# Shaping a minibinder against a STAS domain protein

The starting design is a 68-residue minibinder with three helices, set against a largely helical face of its target, a STAS domain-containing protein from Micrococcales.

Target sequence: MATIVSAPDLTLTHPVTSIGLPSGGRLDAAAVLSLRGPVATAVADGPVLVLLDVSGVDGVSPSGIAGLLDLLRVVRSRGGDLRIFGASTAVQHAFTALGLDAVARVYGGHDEARGLLASRAS

Starting binder: SSNDSNYEKIGRENFPEIKKEVEKYRSKEPLKKLLKFVKENDDLGFSDKEKIYFAYYIYYLIIKLLLQ

The predicted pose of the binder on its target:
Amino acid sequence: MATIVSAPDLTLTHPVTSIGLPSGGRLDAAAVLSLRGPVATAVADGPVLVLLDVSGVDGVSPSGIAGLLDLLRVVRSRGGDLRIFGASTAVQHAFTALGLDAVARVYGGHDEARGLLASRAS
Amino acid sequence: SSNDSNYEKIGRENFPEIKKEVEKYRSKEPLKKLLKFVKENDDLGFSDKEKIYFAYYIYYLIIKLLLQ
Repeated sequence: MATIVSAPDLTLTHPVTSIGLPSGGRLDAAAVLSLRGPVATAVADGPVLVLLDVSGVDGVSPSGIAGLLDLLRVVRSRGGDLRIFGASTAVQHAFTALGLDAVARVYGGHDEARGLLASRAS
Repeated sequence: SSNDSNYEKIGRENFPEIKKEVEKYRSKEPLKKLLKFVKENDDLGFSDKEKIYFAYYIYYLIIKLLLQ
């Protein structure tokens, strides 16, 4: 019985773009500043699904969280969404402590974030 | 301002409205956790007052995203 076709269909209704952060860095003000250009480009022509790879990130600052929330707000204001994947245990803990996971889903990997896999990422 | 996030400044300049919106929520636990995180992880050199403005603004962003 086929039951989960509509999720891939929803993913196919918007362009998808992937953006990564450099390995070994923090998600801080400078990191988010580096994302502003690519995100602005991605949303320029309409709604887009932005997949943000944080697998290279080994720490989070308050300014990084503020900037990420602001990016999320911008992408959603254009009718798209921003999905996050690859968070380490430490980064996931910071996201939970700061309430990011109440407003943005964090996925285990790229395919789950894109919607190619039926996943209940924890 | 020039090339960086001004989230503390936005929180400070709009604090009456931000405070009003944040304090409509009956549970203060998320804001307390956020302020603790800001105090413990501030690498920008904020004063105690600036950390409060910053924490309130972060929580305000979360609230606005939840209501959308």

Every structure and outcome here is a computed prediction rather than a measurement. Target residues are always identified as such; all others belong to the binder.

The binder's second helix and the following loop place F37, V38 and N41 around target P62, while L34 and F37 meet target L98. Along the third helix, F54, I58, L61, I62, L65 and L66 form a nonpolar stripe running from target P62, past target L69, to target V103. Y7 in the first helix lies over target A66, G67 and D70, and loop residue D43 forms a salt bridge with target R26.

Each mutant is built on the current lead, initially this design, and compared with it. Its mutations carry forward only if it ranks higher.

## The helical face

What happens when N41Y and L61F add aromatic rings to a loop and the third helix?

Result: The mutant ranks far lower. In the current lead, N41 rests on target P62 and L61 on target L69. The mutant cannot be placed reliably on the target, so there are no new contacts to compare. Either ring might be too bulky for its site.

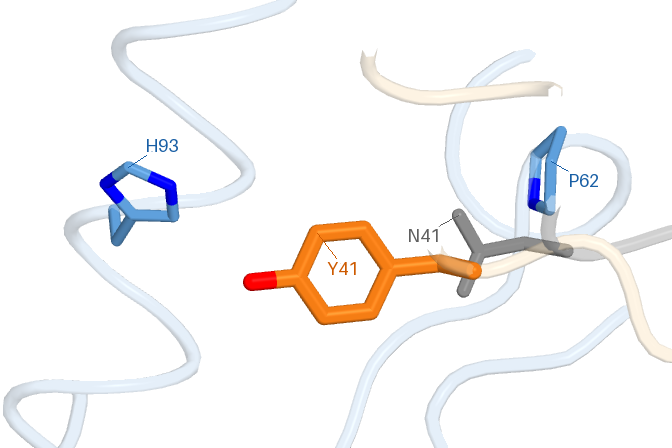
N41Y beside target P62 and H93, with the old side chain gray, the new one orange and target residues blue. Only one of the repeated predictions is pictured each time, with dashes for its possible hydrogen bonds; the text follows the consensus of the predictions, so the two can differ.

How do K33R in the second helix and L66F in the third fare?

Result: The rank is about the same. Lysine only grazes target A97, whereas arginine hydrogen-bonds to its backbone. F66 keeps leucine's contact with target A102 but loses target V103, so a gain may offset a loss.

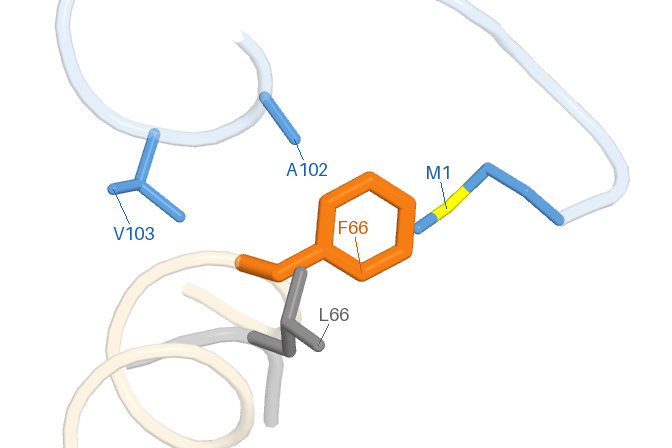
L66F with target A102 and V103.

What do Y7I and I58M do where the first and third helices meet target A66?

Result: They leave the rank essentially unchanged. I7 keeps target A66 but lacks the ring's reach to target G67 and D70. Flexible M58 trades target P62 for target I65, which F37 now also touches, and L61 picks up target D70.

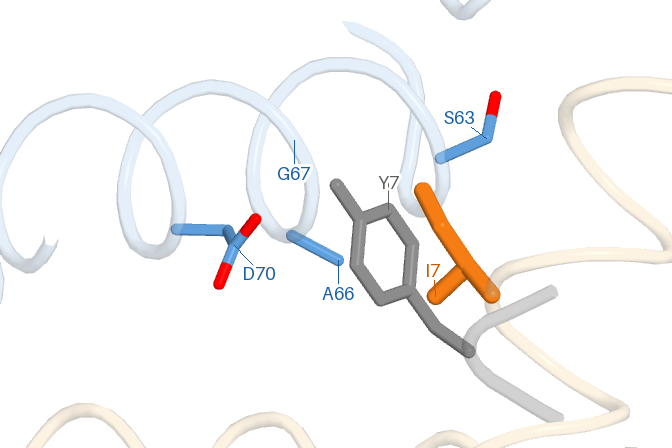
Y7I with target S63, A66, G67 and D70.

What if I58M is paired with L66I?

Result: This mutant ranks alongside the current lead. M58 leaves target P62 and A66 for target I65, and I66 holds target V103 while releasing target A102. Both sites appear to tolerate a different nonpolar shape.

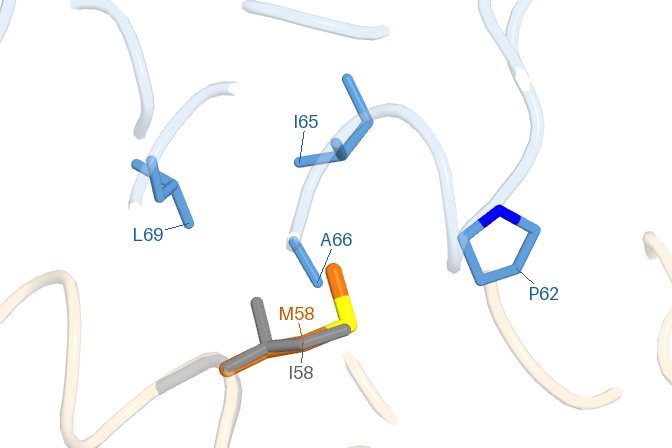
I58M among target P62, I65, A66 and L69.

## The N-terminal loop and the helix edges

How does the design respond to S5I in the N-terminal loop and L34I in the second helix?

Result: It ranks higher and becomes the current lead. S5 has no stable partner, but I5 lies against target R36, whose side chain offers a hydrocarbon stretch beneath its charge. I34 meets target L98 as leucine does. F37 gains target I65 and I62 gains target L100, while I58 loses target P62. Added nonpolar contact may help, though neither mutation is tested alone.

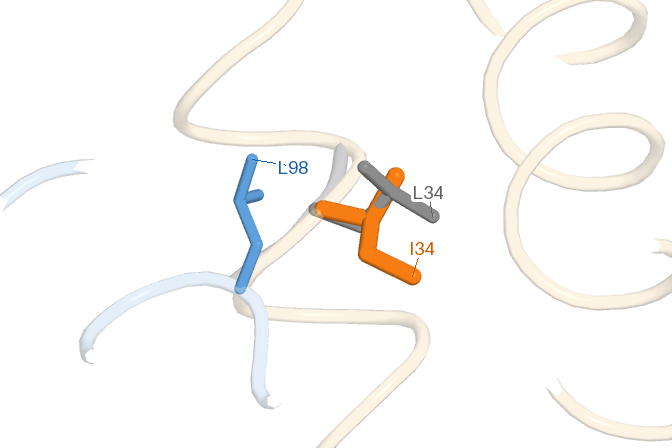
L34I beside target L98.

What follows from placing D4S and I5K in that loop?

Result: The rank barely moves. Position 4 remains only loosely in touch with the target. K5 gives up isoleucine's packing on target R36, while Y7 gains a hydrogen bond to that arginine. This bond may compensate, or the I5 contact may matter little.

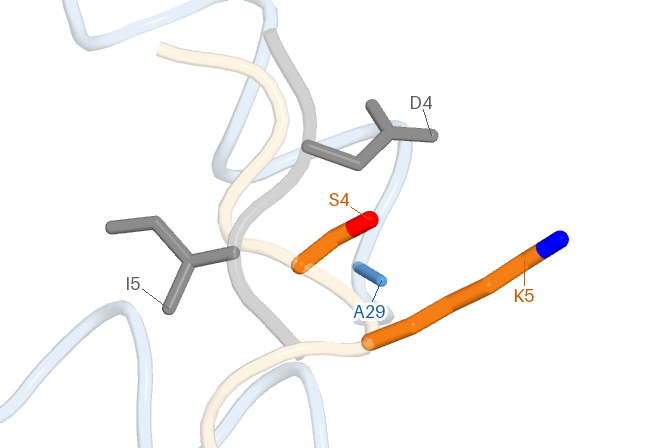
D4S and I5K near target A29, with the old binder overlaid on the new pose.

Where does a mutant with I5Y in the loop and L65Q in the third helix rank?

Result: It ranks lower. Position 5 shifts from target R36 to target A29 and L33. Q65 retains target L72, R73 and V103 and hydrogen-bonds to target R76, but loses leucine's contact with target L69. A polar amide may be costly in this largely nonpolar patch, although the tyrosine could also be responsible.

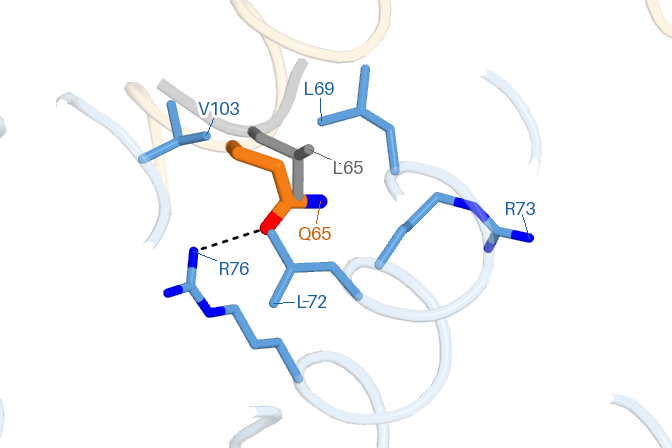
L65Q among target L69, L72, R73, R76 and V103.

What comes of replacing two charged residues through D4V and K33W?

Result: There is no clear change in rank. D4 only brushes target L33, whereas V4 settles against target A29. Like lysine, W33 hardly reaches target A97. Lost contacts at F37 and I62 may cancel any gain in the loop.

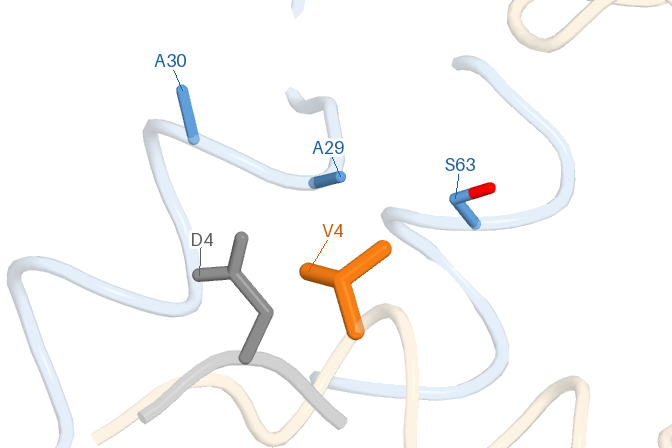
D4V near target A29, A30 and S63, with the old binder overlaid on the new pose.

## The third helix and the surroundings of target P62

What happens when L61E and L66N make the third helix more polar?

Result: The rank holds steady. E61 keeps target L69, loses target A66 and forms a salt bridge with target R73, but sits near the like charge of target D70. N66 only skims target A102 and V103, where leucine packs. The attraction and repulsion at E61 may roughly balance.

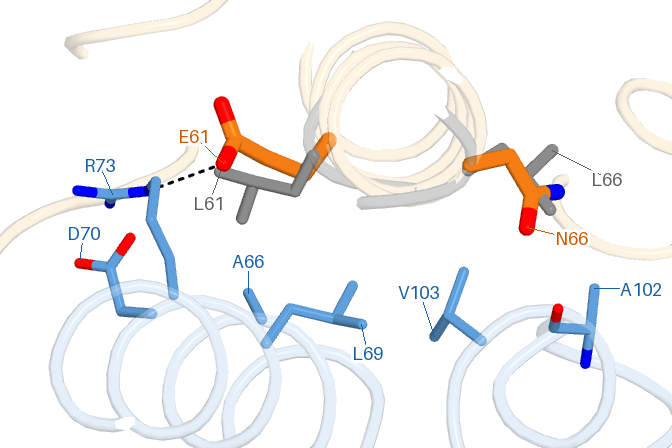
L61E and L66N with target A66, L69, D70, R73, A102 and V103.

How does shortening two side chains, through L44V and I62V, affect the design?

Result: It ranks much as before. Loop position 44 loses an already marginal contact with target S63. In the third helix, V62 barely reaches target L69 and L100, both of which isoleucine rests on. Close packing there seems dispensable in this pairing.

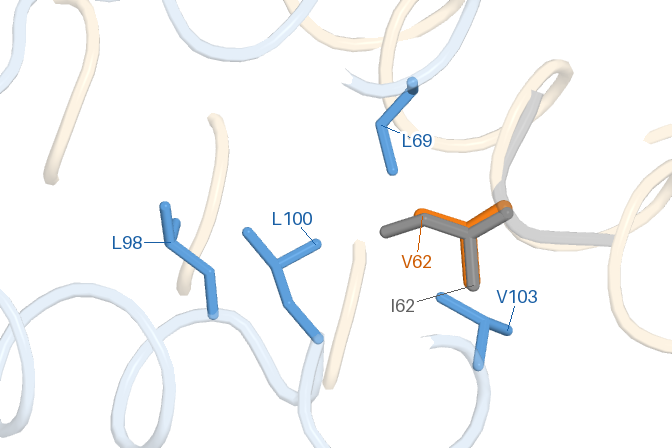
I62V among target L69, L98, L100 and V103.

What do V38L and N41D do beside target P62?

Result: The mutant is level with the current lead. L38 takes over valine's contact with the proline, while D41 leaves it for a salt bridge with target R26. F37 moves from target V60, S61 and I65 toward target A94 and A97. The new charge pair brings no net advantage, perhaps because water competes for it.

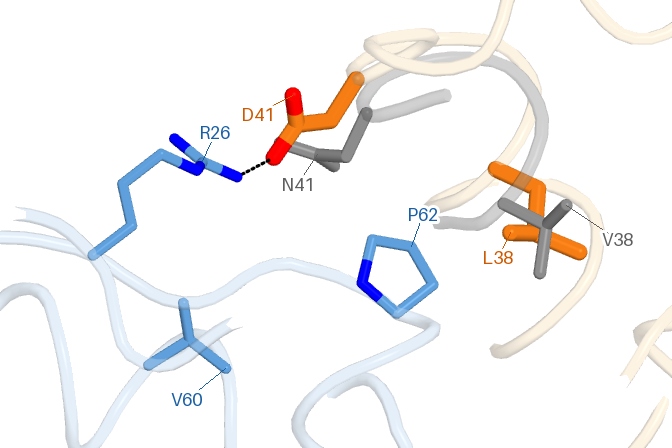
N41D and V38L with target R26, V60 and P62.

And V38M with N41S at the same positions?

Result: The rank is again similar. M38 still covers target P62, while the short S41 has no lasting contact, and F37 makes the same shift. Position 38 appears to accept several nonpolar side chains against the proline ring.

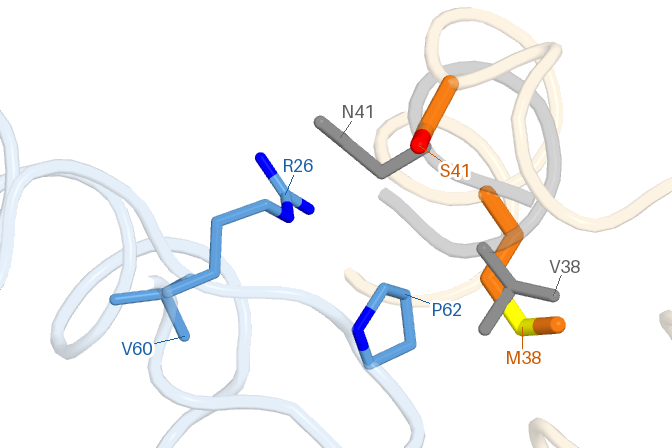
N41S and V38M with target R26, V60 and P62.

How do N41Q and L66K compare with the current lead?

Result: Together they rank neither higher nor lower. Glutamine, one carbon longer than asparagine, keeps target P62 and adds a hydrogen bond to target R26. K66 loses target A102 but retains target V103, probably through its hydrocarbon stem.

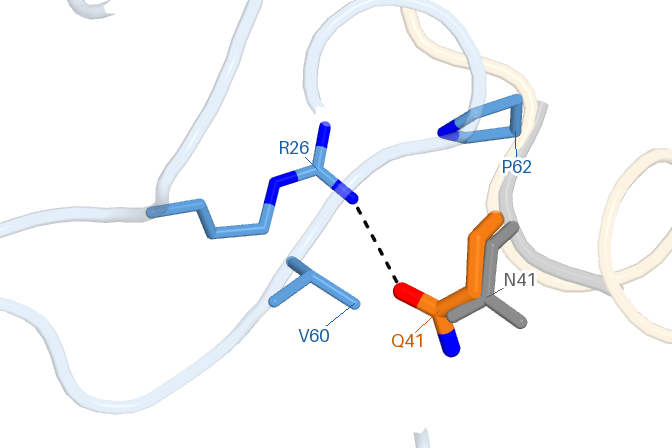
N41Q with target R26, V60 and P62.

What is the effect of trimming the first two helices with Y7A and I34V?

Result: The rank changes little. Y7 covers target A66 and G67, whereas A7 only grazes the former. V34 preserves the contact with target L98, and I58 regains target P62. The tyrosine ring does not appear essential.

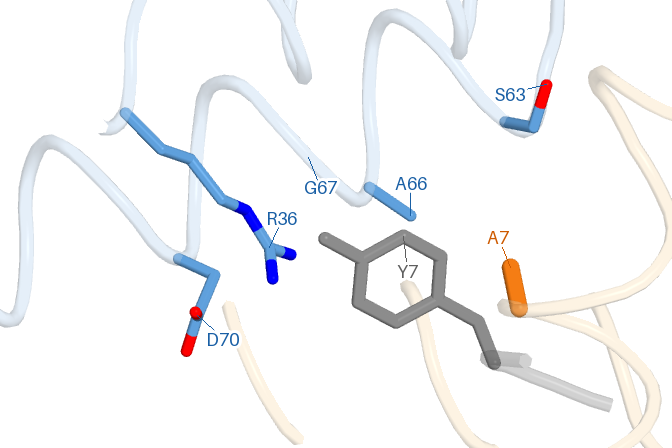
Y7A with target R36, S63, A66, G67 and D70.

## The loops and the central stripe

What happens with D4Y in the N-terminal loop and F54L in the third helix?

Result: This mutant ranks far higher and becomes the current lead. Y4 rests on target A29, replacing an aspartate that scarcely meets the target. F54 spans target P62, S63 and A66, while the smaller L54 touches only the proline, which I58 also regains. Leucine may let the helix seat better, and tyrosine may suit the nonpolar patch. The earlier V4 reaches target A29 without lifting the rank, so that contact alone is an unlikely explanation.

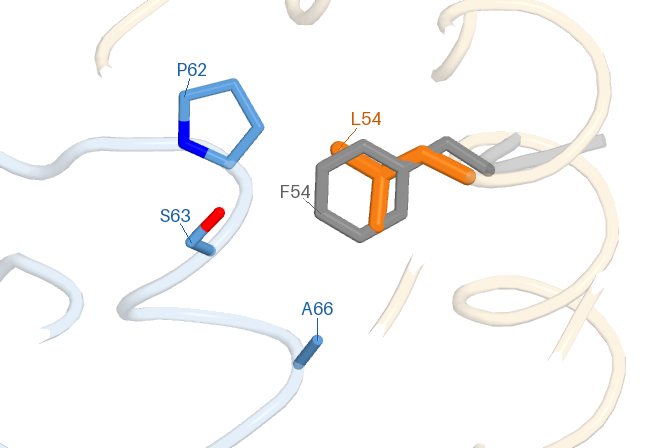
F54L with target P62, S63 and A66.

What do N3F in the loop and K64R in the third helix contribute?

Result: The ranking stays about where it is. Like asparagine, F3 only brushes target L33, and neither residue at position 64 engages the target steadily. D43 gains contact with target P62 and a hydrogen bond to the backbone of target S63, without evident benefit.

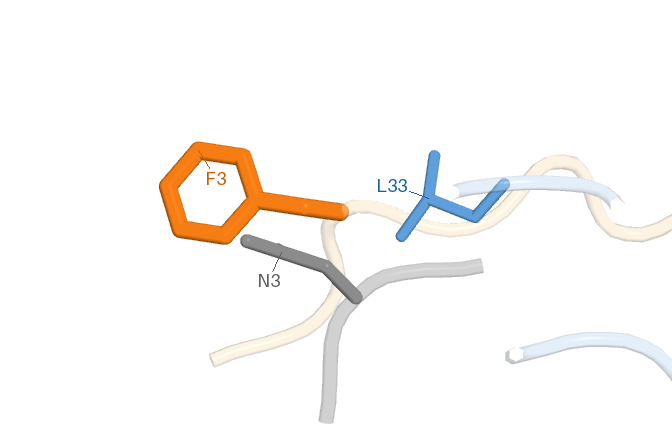
N3F near target L33.

How does the design fare with Y4I in the loop and E8A in the first helix?

Result: It ranks higher, and both mutations pass into the current lead. I4 extends tyrosine's contact with target A29 to target A30, and I62 recovers target L100. A compact, branched side chain plausibly fits these small alanines well. Position 8 has no steady partner before or after, so contacts cannot explain any contribution from it, though alanine generally favors helices.

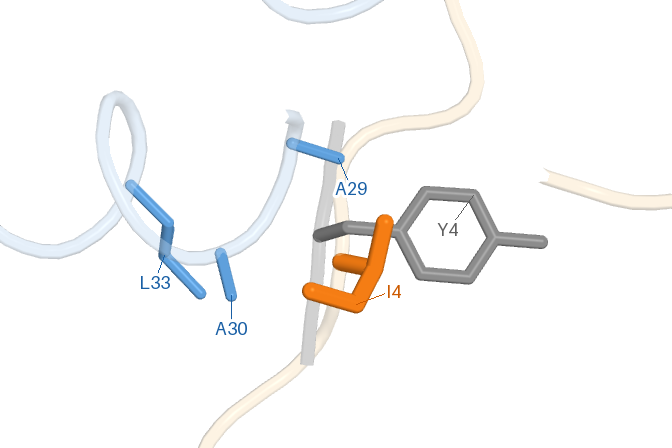
Y4I with target A29, A30 and L33.

What if F46W enlarges a loop residue while L61A shrinks one in the third helix?

Result: The two designs rank about equally. Either ring at position 46 barely reaches target S63. A61 keeps target L69 but gives up target A66 and D70. Y57 now packs against that alanine and hydrogen-bonds to that aspartate, possibly making up for the missing leucine.

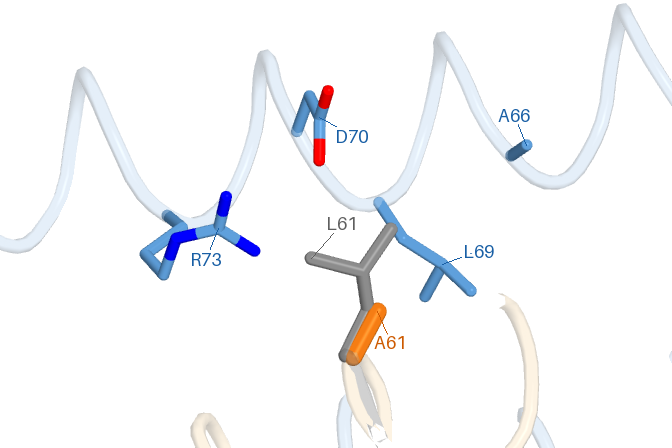
L61A with target A66, L69, D70 and R73.

Where do S2V near the N-terminus and L61F in the third helix leave the design?

Result: They leave it ranked lower. Position 2 has no stable target contact in either form. F61 keeps target L69 and D70 but exchanges target A66 for target R73, and Y7 loses target S63. Both mutants containing L61F rank lower, which suggests that the ring fits poorly, although neither isolates it.

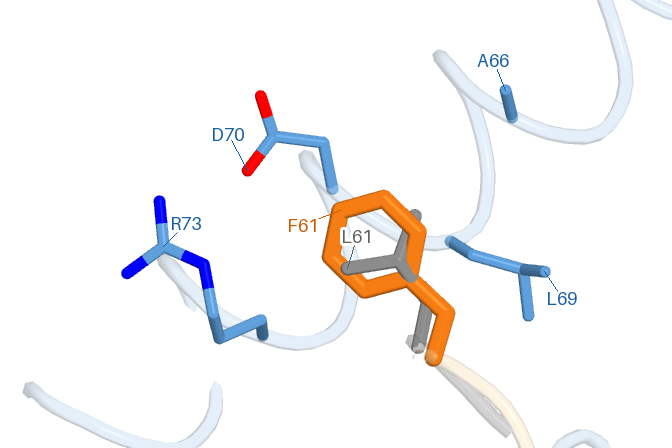
L61F with target A66, L69, D70 and R73.

## What the target wants from a binder

The best design is the Y4I and E8A mutant. Relative to the start it carries D4I, S5I, E8A, L34I and F54L. It ranks far higher than the start, and its interface is predicted with confidence.

Final binder: SSNIINYAKIGRENFPEIKKEVEKYRSKEPLKKILKFVKENDDLGFSDKEKIYLAYYIYYLIIKLLLQ

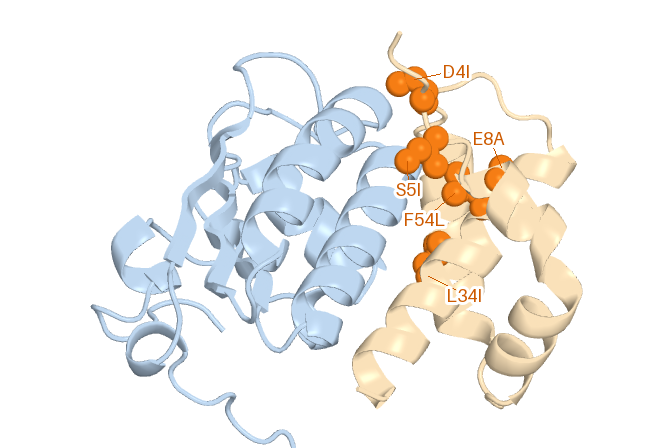
The final complex, with the target pale blue, the binder pale orange and side chains that differ from the start as orange spheres.

The predictions favor a mostly nonpolar interface. F37, V38, L54 and I58 surround target P62, with I34 and F37 on target L98. L61, I62 and L65 cover target L69, and L65 and L66 reach target V103. At the edge, D43 supplies hydrogen bonds to target S61 and S63.

They also favor medium-sized aliphatic side chains: isoleucine at position 4 against target A29 and A30, isoleucine at 5 against target L33 and R36, isoleucine at 34 and leucine at 54. Each arrives with a second mutation, so its individual share is uncertain. Positions 7, 38 and 66 tolerate varied replacements, and position 41 accepts several nonaromatic polar residues.

The predictions argue against phenylalanine at 61 and, less firmly, tyrosine at 41 or 5 and glutamine at 65. Mutants that add salt bridges or hydrogen bonds rank no higher, so well-fitted nonpolar packing looks the more promising route to stronger predicted binding.